# Substitutions in a minibinder against a CENP-V/GFA domain-containing protein

The target is a CENP-V/GFA domain-containing protein from Alphaproteobacteria.

Target sequence: MRYRCEAAPKLTVHCYCTDCRKLSGTGHSTHTVFDEDAFVLTGEVTEYVKTADSGRTINRRFCPVCGSPVFHTRTAMEGLVVIRTSTLDTPEAVKPTRAIYVSRAVSWDTVDTSLQCFEEMTPQAPQG

Starting binder: GLSPDEAQWYRLAFDVARRAGVMDDFMERLERKVKNGEPLTPEERRRFHARVDEPMRDLMVDDQ

A model of the two together, with the target as the first chain:
């Protein structure tokens, strides 16, 4: 399978949450969001569809030749696609701007502190 | 004002809020404030996050 993206990415982030760590095979995953209209897919993909304990459904897509995870979609987020940034042919063309769930980072996978870093999705205000 | 990187995040978050069906008059007012470079109050930030954190997590996090 091959893909290309015909418009600018909407966001690139590093995610250090436990799930992304386990699914990436290292200490974090890097994701780039595109409008699905800008995402052009050629060839076949292998799909894995799962309903998480939350009740939310994710459709993971893999290259059928090498098994690499390539992108996912959510039924709740029609019109957006999230790619594994490492699968871009020109990964230097995008730039991560944010690191999320850094509270879950493991020590051997150092967080780039030049980025905006968040303990979770966003800064949490004290509870009132 | 917001940095270009912060603005990029907010633009996606409002887009996600629309797709998730959680935009209302309050959220549209916030979007205009962000586009105009106006700062959000702590209460505005709290209400914003309460609306968008779950759908943004849903999009960005590849949970099991």
């Amino acid at each position: 399978m091959r893909y290309r993206c015909e418009a600018a990415p909407k966001l690139t982030v590093h995610c250090y949450c436990t799930d992304c760590r386990k699914l990436s095979g290292t200490g974090h995953s890097t994701h780039t969001v595109f409008d699905e209209d800008a995402f052009v897919l050629t060839g076949e993909v292998t799909e894995y569809v799962k309903t998480a304990d939350s009740g939310r459904t994710i459709n993971r897509r893999f290259c059928p030749v090498c098994g690499s995870p390539v992108f996912h979609t959510r039924t709740a987020m029609e019109g957006l696609v999230v790619i594994r940034t490492s699968t871009l042919d020109t990964p230097e063309a995008v730039k991560p701007t944010r690191a999320i769930y850094v509270s879950r980072a493991v020590s051997w996978d150092t967080v780039d502190t030049s980025l905006q870093c968040f303990e979770e999705m966003t800064p949490q205000a004290p509870q009132g | 004002g917001l940095s270009p990187d912060e603005a990029q995040w907010y633009r996606l978050a409002f887009d996600v809020a629309r797709r998730a069906g959680v935009m209302d008059d309050f959220m549209e007012r916030l979007e205009r404030k962000v586009k105009n470079g106006e700062p959000l109050t702590p209460e505005e930030r709290r209400r914003f996050h309460a609306r968008v954190d779950e759908p943004m997590r849903d999009l960005m996090v590849d949970d099991q």

All structures and outcomes here come from a prediction model, not from an experiment.

## Asp5Pro and Val61Ala

In the starting binder, Asp5 in helix 1 rests against target Thr97, while Val61 in the C-terminal tail touches target Cys17 and Tyr101.

With proline and alanine there, the candidate scores below the start, which remains the running best. Both positions keep their partners, but binder Asp63 and Gln64 lose contacts, suggesting a less settled tail.

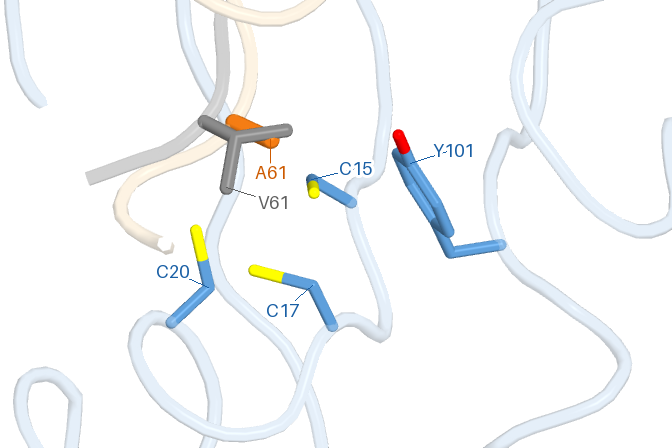
Val61Ala, with the old side chain gray, the new one orange, and target Cys17, Cys20 and Tyr101 blue. Only one of the repeated predictions is pictured each time, with dashes for its possible hydrogen bonds; the text goes by what most predictions agree on, which may be fewer bonds.

## Trp9Tyr, His49Tyr and Asp58Ile

Binder Trp9 in helix 1 lies against target Leu11, Arg98, Met121 and Thr122. In helix 3, His49 touches target Thr122, and Asp58 forms a salt bridge with target Arg56.

Predicted affinity rises, and all three substitutions carry forward. Tyr9 keeps target Leu11 and Arg98, Tyr49 extends to target Pro123 and Pro126, and Ile58 meets target Met77 as well as Arg56. The added nonpolar packing may outweigh the lost salt bridge, though no single substitution can be credited.

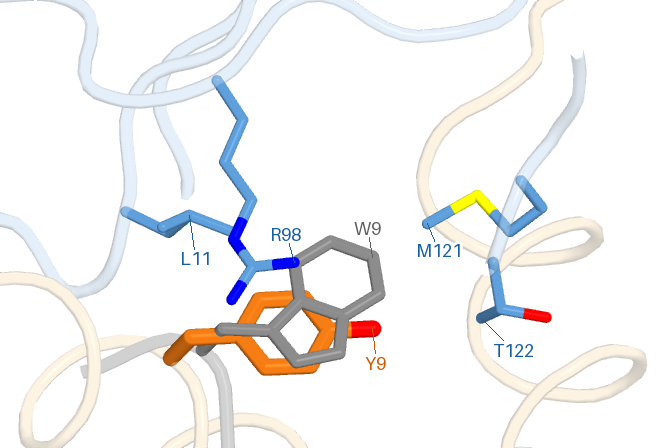
Trp9Tyr beside target Leu11, Arg98, Met121 and Thr122.

## Glu6Asp and Val61His

Binder Glu6 in helix 1 only grazes target Gln116. Val61 touches target Tyr101 and makes a backbone hydrogen bond to target Arg74.

This candidate comes out ahead in the prediction and becomes the running best. Asp6 forms a salt bridge with target Arg98 and a hydrogen bond with Gln116, and binder Tyr49 also bonds to Arg98. His61 makes little contact, so the shorter acid is a plausible, though unproven, source of the gain.

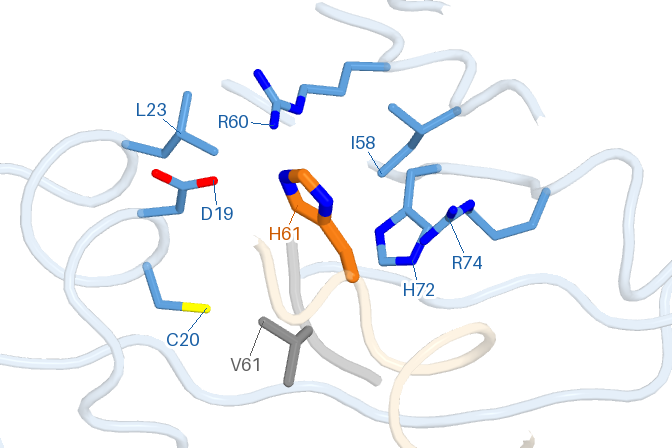
Val61His near target Asp19, Leu23, Arg60 and Arg74.

## Tyr9Ile and Asp62Asn

Binder Tyr9 sits against target Leu11 and Arg98, while Asp62 in the tail just brushes target Cys17.

The pair brings a large predicted loss. Ile9 keeps both neighbours and Asn62 hydrogen-bonds to target Asp19 and Arg60, but binder Asp6 and Tyr49 lose their hydrogen bonds to target Gln116 and Arg98. An aromatic ring at position 9 may help organize that patch.

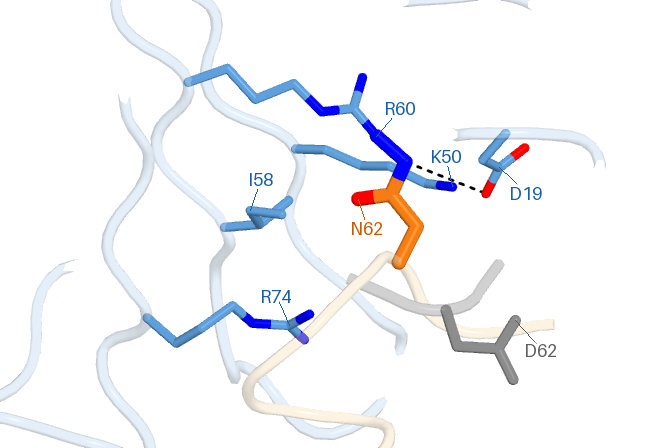
Asp62Asn near target Asp19 and Arg60, with the old binder laid onto the new pose.

## Gln8Val and Tyr49Phe

Binder Gln8 in helix 1 lies along target Lys10 and Leu11. Tyr49 touches target Thr122 and Pro123 and hydrogen-bonds to Arg98.

Predicted affinity falls sharply. Val8 scarcely reaches target Lys10, and Phe49 keeps its packing without the hydrogen bond. Reduced reach at position 8, the missing hydroxyl at 49, or both could be responsible.

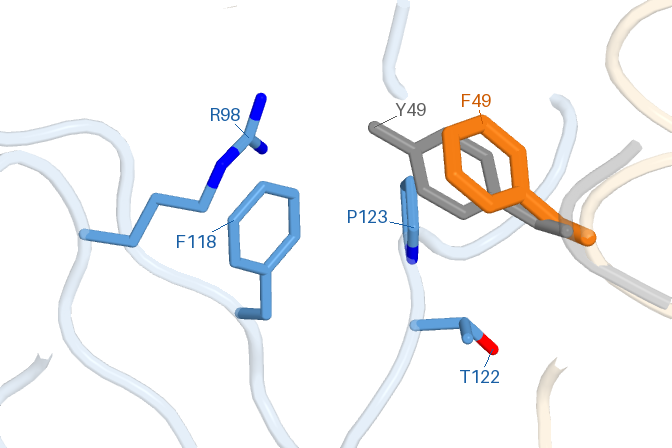
Tyr49Phe among target Arg98, Phe118, Thr122 and Pro123.

## Gln8Asn, Met56Val and His61Tyr

Binder Gln8 contacts target Lys10 and Leu11, Met56 in helix 3 meets target Met121, and His61 sits loosely near target Cys17 and Arg74.

The candidate scores far below the running best. The model cannot place it reliably on the target, so contacts offer no explanation.

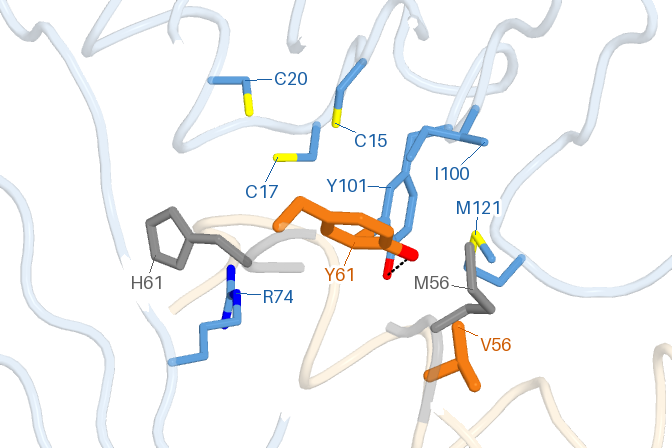
His61Tyr and Met56Val with target Cys17, Arg74, Tyr101 and Met121.

## Met60Phe and His61Gly

Binder Met60, at the end of helix 3, rests on target Val13, Val33 and Met121. Its neighbour His61 makes only glancing contacts.

Predicted affinity is higher, and both substitutions join the running best. Phe60 keeps the methionine's partners and adds target His31 and Val82, while binder Tyr9 and Tyr49 now reach target Phe118. The ring probably covers this largely nonpolar strand surface more fully, and glycine may ease the turn out of the helix.

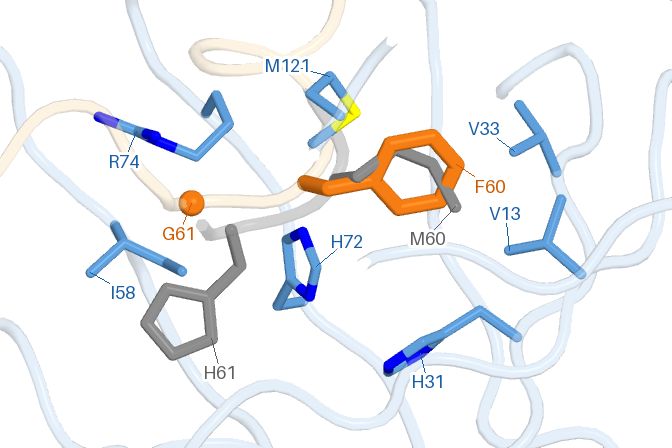
Met60Phe and His61Gly beside target Val13, His31, Val33, Arg74 and Met121.

## Ala50Trp, Arg57Val and Ile58Gln

Along binder helix 3, Ala50 skims target Gln124, Arg57 hydrogen-bonds to target Tyr101 and leans on Met121, and Ile58 contacts target Arg56 and Met77.

This combination comes out far behind in the prediction. Trp50 finds no stable partner, Val57 loses the hydrogen bond, and Gln58 keeps its neighbours while adding target Ala76. Valine's short reach and poor fit in helices may contribute.

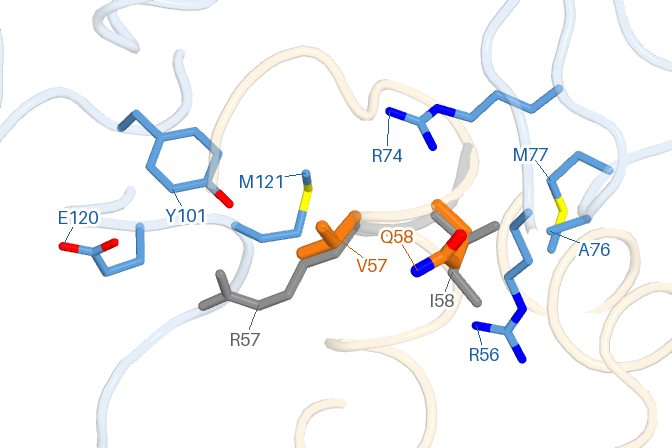
Ile58Gln and Arg57Val with target Arg56, Met77, Tyr101 and Met121.

## Arg57Lys and Leu59Tyr

Binder Arg57 bonds to target Tyr101. Leu59, also in helix 3, nestles among target Val33, Met77, Leu80 and Val82.

Predicted affinity is much lower. Lys57 loses the bond, and although Tyr59 occupies the same pocket, binder Phe60 loses target Val13, His31 and Val82. The bulkier tyrosine may push its neighbour out of place.

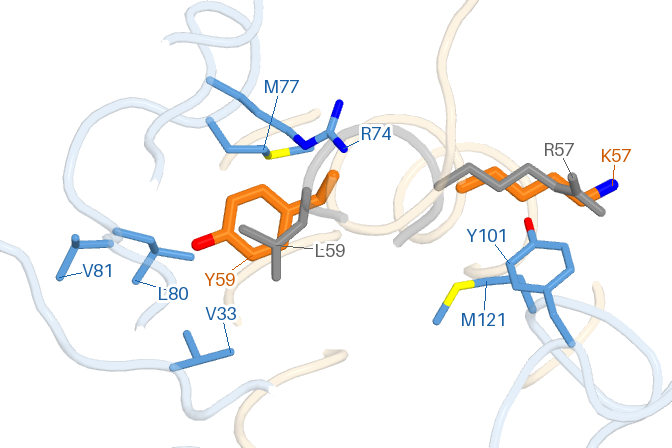
Leu59Tyr and Arg57Lys with target Val33, Met77, Leu80 and Tyr101.

## Asp6Glu and Asp53Arg

Binder Asp6 engages target Arg98 and Gln116, while Asp53 in helix 3 hydrogen-bonds to target Thr122.

The result is a predicted loss. Arg53 keeps its bond despite the charge reversal, but Glu6 loses both polar interactions. The longer acid probably positions its carboxylate less well.

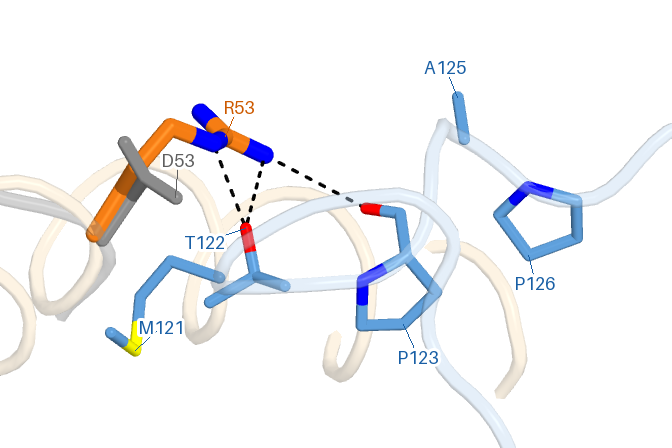
Asp53Arg alongside target Met121, Thr122 and Pro123.

## Asp6Glu and Ile58Asp

Both substitutions restore starting residues. Binder Asp6 pairs with target Arg98 and Gln116, and Ile58 lies against target Arg56 and Met77.

Predicted affinity falls. Glu6 again makes little contact, and Asp58 regains its salt bridge with target Arg56 but leaves Met77. That charge pair apparently cannot offset what is lost.

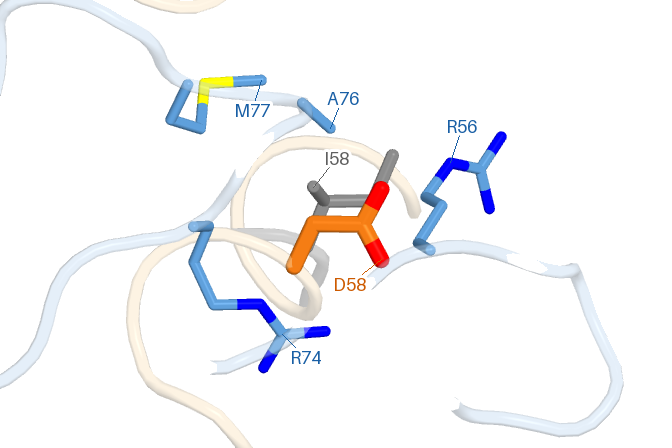
Ile58Asp near target Arg56, Arg74, Ala76 and Met77.

## Tyr49His and Ile58Asp

Binder Tyr49 spans target Phe118, Thr122 and Pro123, while Ile58 touches target Arg56 and Met77.

Reverting both gives a large predicted loss. His49 hydrogen-bonds to target Thr122, but neither it nor binder Tyr9 reaches Phe118, and Asp58 again trades target Met77 for the salt bridge. Polar bonds seem a poor exchange for this packing.

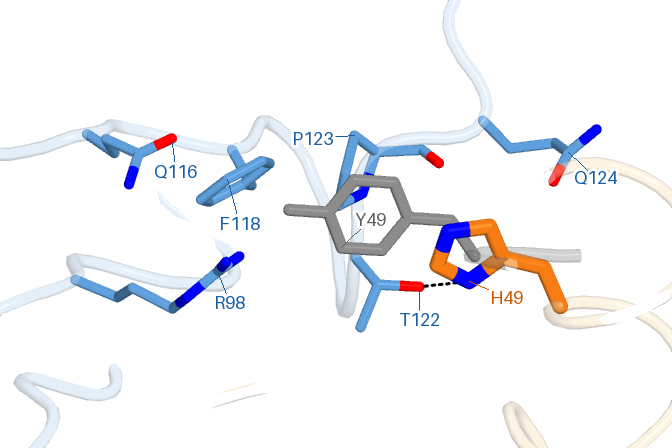
Tyr49His beside target Phe118, Thr122 and Pro123.

## Ala20Trp and Asp63Lys

Binder Ala20 in helix 1 hardly reaches target Met77. In the tail, Asp63 forms salt bridges with target Arg56 and Arg74.

Predicted affinity is about unchanged, and neither substitution is kept. Trp20 settles against target Arg56, Ala76 and Met77, while Lys63 gives up the salt bridges. The effects may cancel, or both may be small.

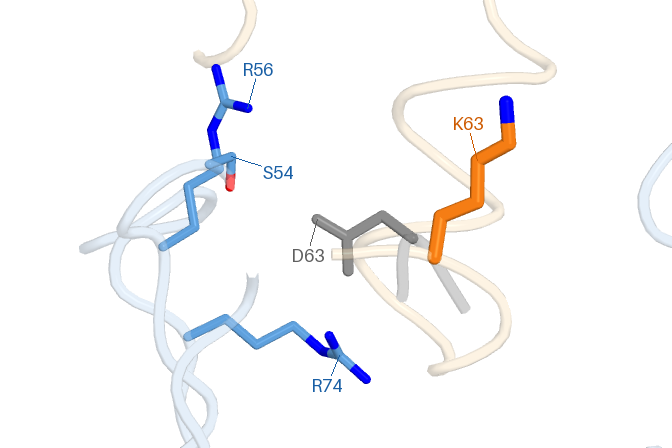
Asp63Lys near target Ser54, Arg56 and Arg74.

## Leu12His and Asp15Asn

In binder helix 1, Leu12 fits against target Lys10, Leu11 and Val33. Asp15 forms a salt bridge with target Lys10, close to the like-charged Asp35.

Predicted affinity falls steeply, and the binder's placement becomes uncertain. Putting a polar ring on a nonpolar patch while removing a charge pair could plausibly unseat the helix.

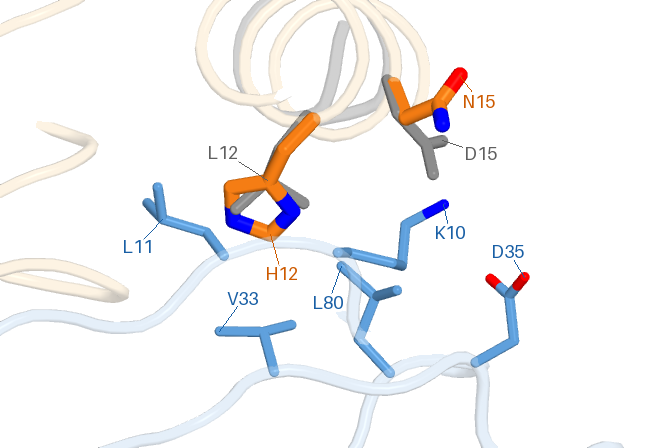
Leu12His and Asp15Asn near target Lys10, Leu11, Val33 and Asp35, with the candidate laid onto the earlier pose.

## Arg46Asp and Phe60Val

Binder Arg46 in helix 3 has no lasting target contact, whereas Phe60 covers target Val13, His31, Val33, Val82 and Met121.

The candidate scores well below the running best. Asp46 remains unengaged, and Val60 retains only target Met121 as a packing partner, with a backbone hydrogen bond to His31. Valine is probably too short for this site.

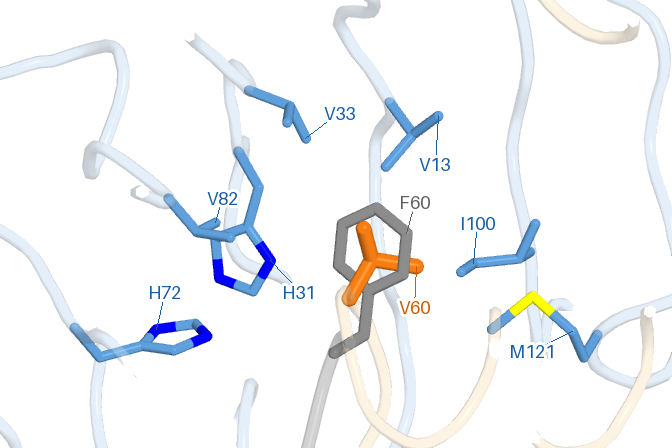
Phe60Val among target Val13, His31, Val33, Val82 and Met121.

## Tyr9Trp and Gln64Tyr

Binder Tyr9 contacts target Leu11, Arg98 and Phe118, and the terminal Gln64 brushes target Lys50 and Ala52.

This pair comes out behind in the prediction. Trp9 adds target Met121 and Tyr64 stays loose, while binder Tyr49 loses target Phe118 and binder Arg57 loses target Tyr101. The larger ring at position 9 may disturb nearby packing.

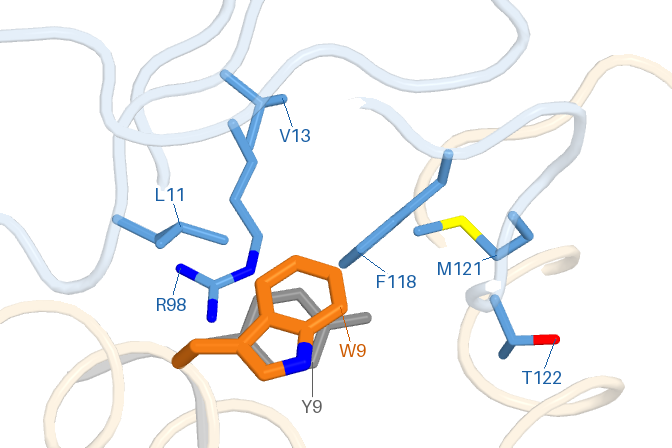
Tyr9Trp with target Leu11, Arg98, Phe118 and Met121.

## Arg45Glu, Ile58Asn and Phe60Leu

In binder helix 3, Arg45 has no steady partner, Ile58 touches target Arg56 and Met77, and Phe60 covers the patch around target Val33.

The candidate scores about level with the running best and is not adopted. Glu45 stays unengaged, Asn58 hydrogen-bonds to target Arg56, and Leu60 keeps target Val82 and Met121. New backbone bonds from binder Leu59 and Gly61 to target Arg74 may help compensate for reduced packing.

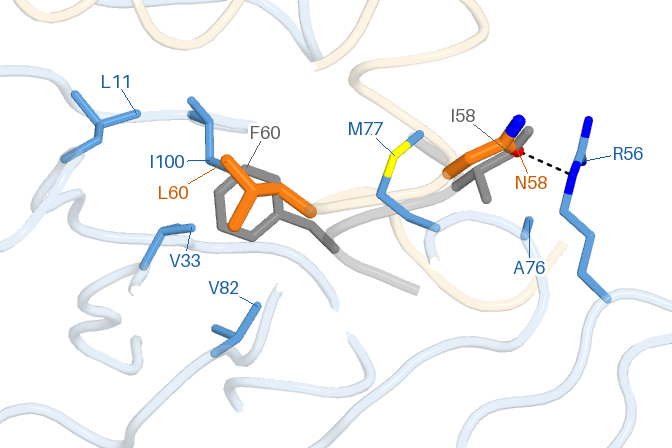
Phe60Leu and Ile58Asn with target Val33, Arg56, Ala76 and Val82.

## The overall best and what the target favors

The best design carries Glu6Asp, Trp9Tyr, His49Tyr, Asp58Ile, Met60Phe and Val61Gly. Its predicted affinity is far higher than the start's, and its interface is modelled with confidence.

Final binder: GLSPDDAQYYRLAFDVARRAGVMDDFMERLERKVKNGEPLTPEERRRFYARVDEPMRILFGDDQ

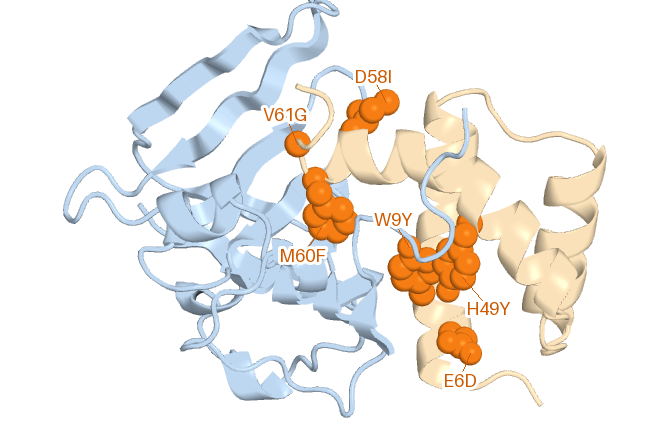
The final complex, with the target pale blue, the binder pale orange and the substituted side chains as orange spheres.

The predictions favor a nonpolar core, with binder Leu12, Leu59 and Phe60 around target Val33. Leucine at 60 and asparagine at 58 are tolerated in one combination, while isoleucine at 58 is preferred to aspartate. Beside the core, they favor tyrosines at binder positions 9 and 49 against target Phe118, and the short Asp6 facing target Arg98. Binder Gln8, Asp15 and Arg57 supply further contacts, and glycine suits position 61.

Because every candidate combines substitutions, advice on single positions is inferred. The predictions argue against histidine at binder position 12, tyrosine at 59, valine at 60, shorter side chains at 8 or 57, and replacing either interface tyrosine. Extra polar contacts in the tail do not appear to rescue a candidate whose helices fit less well.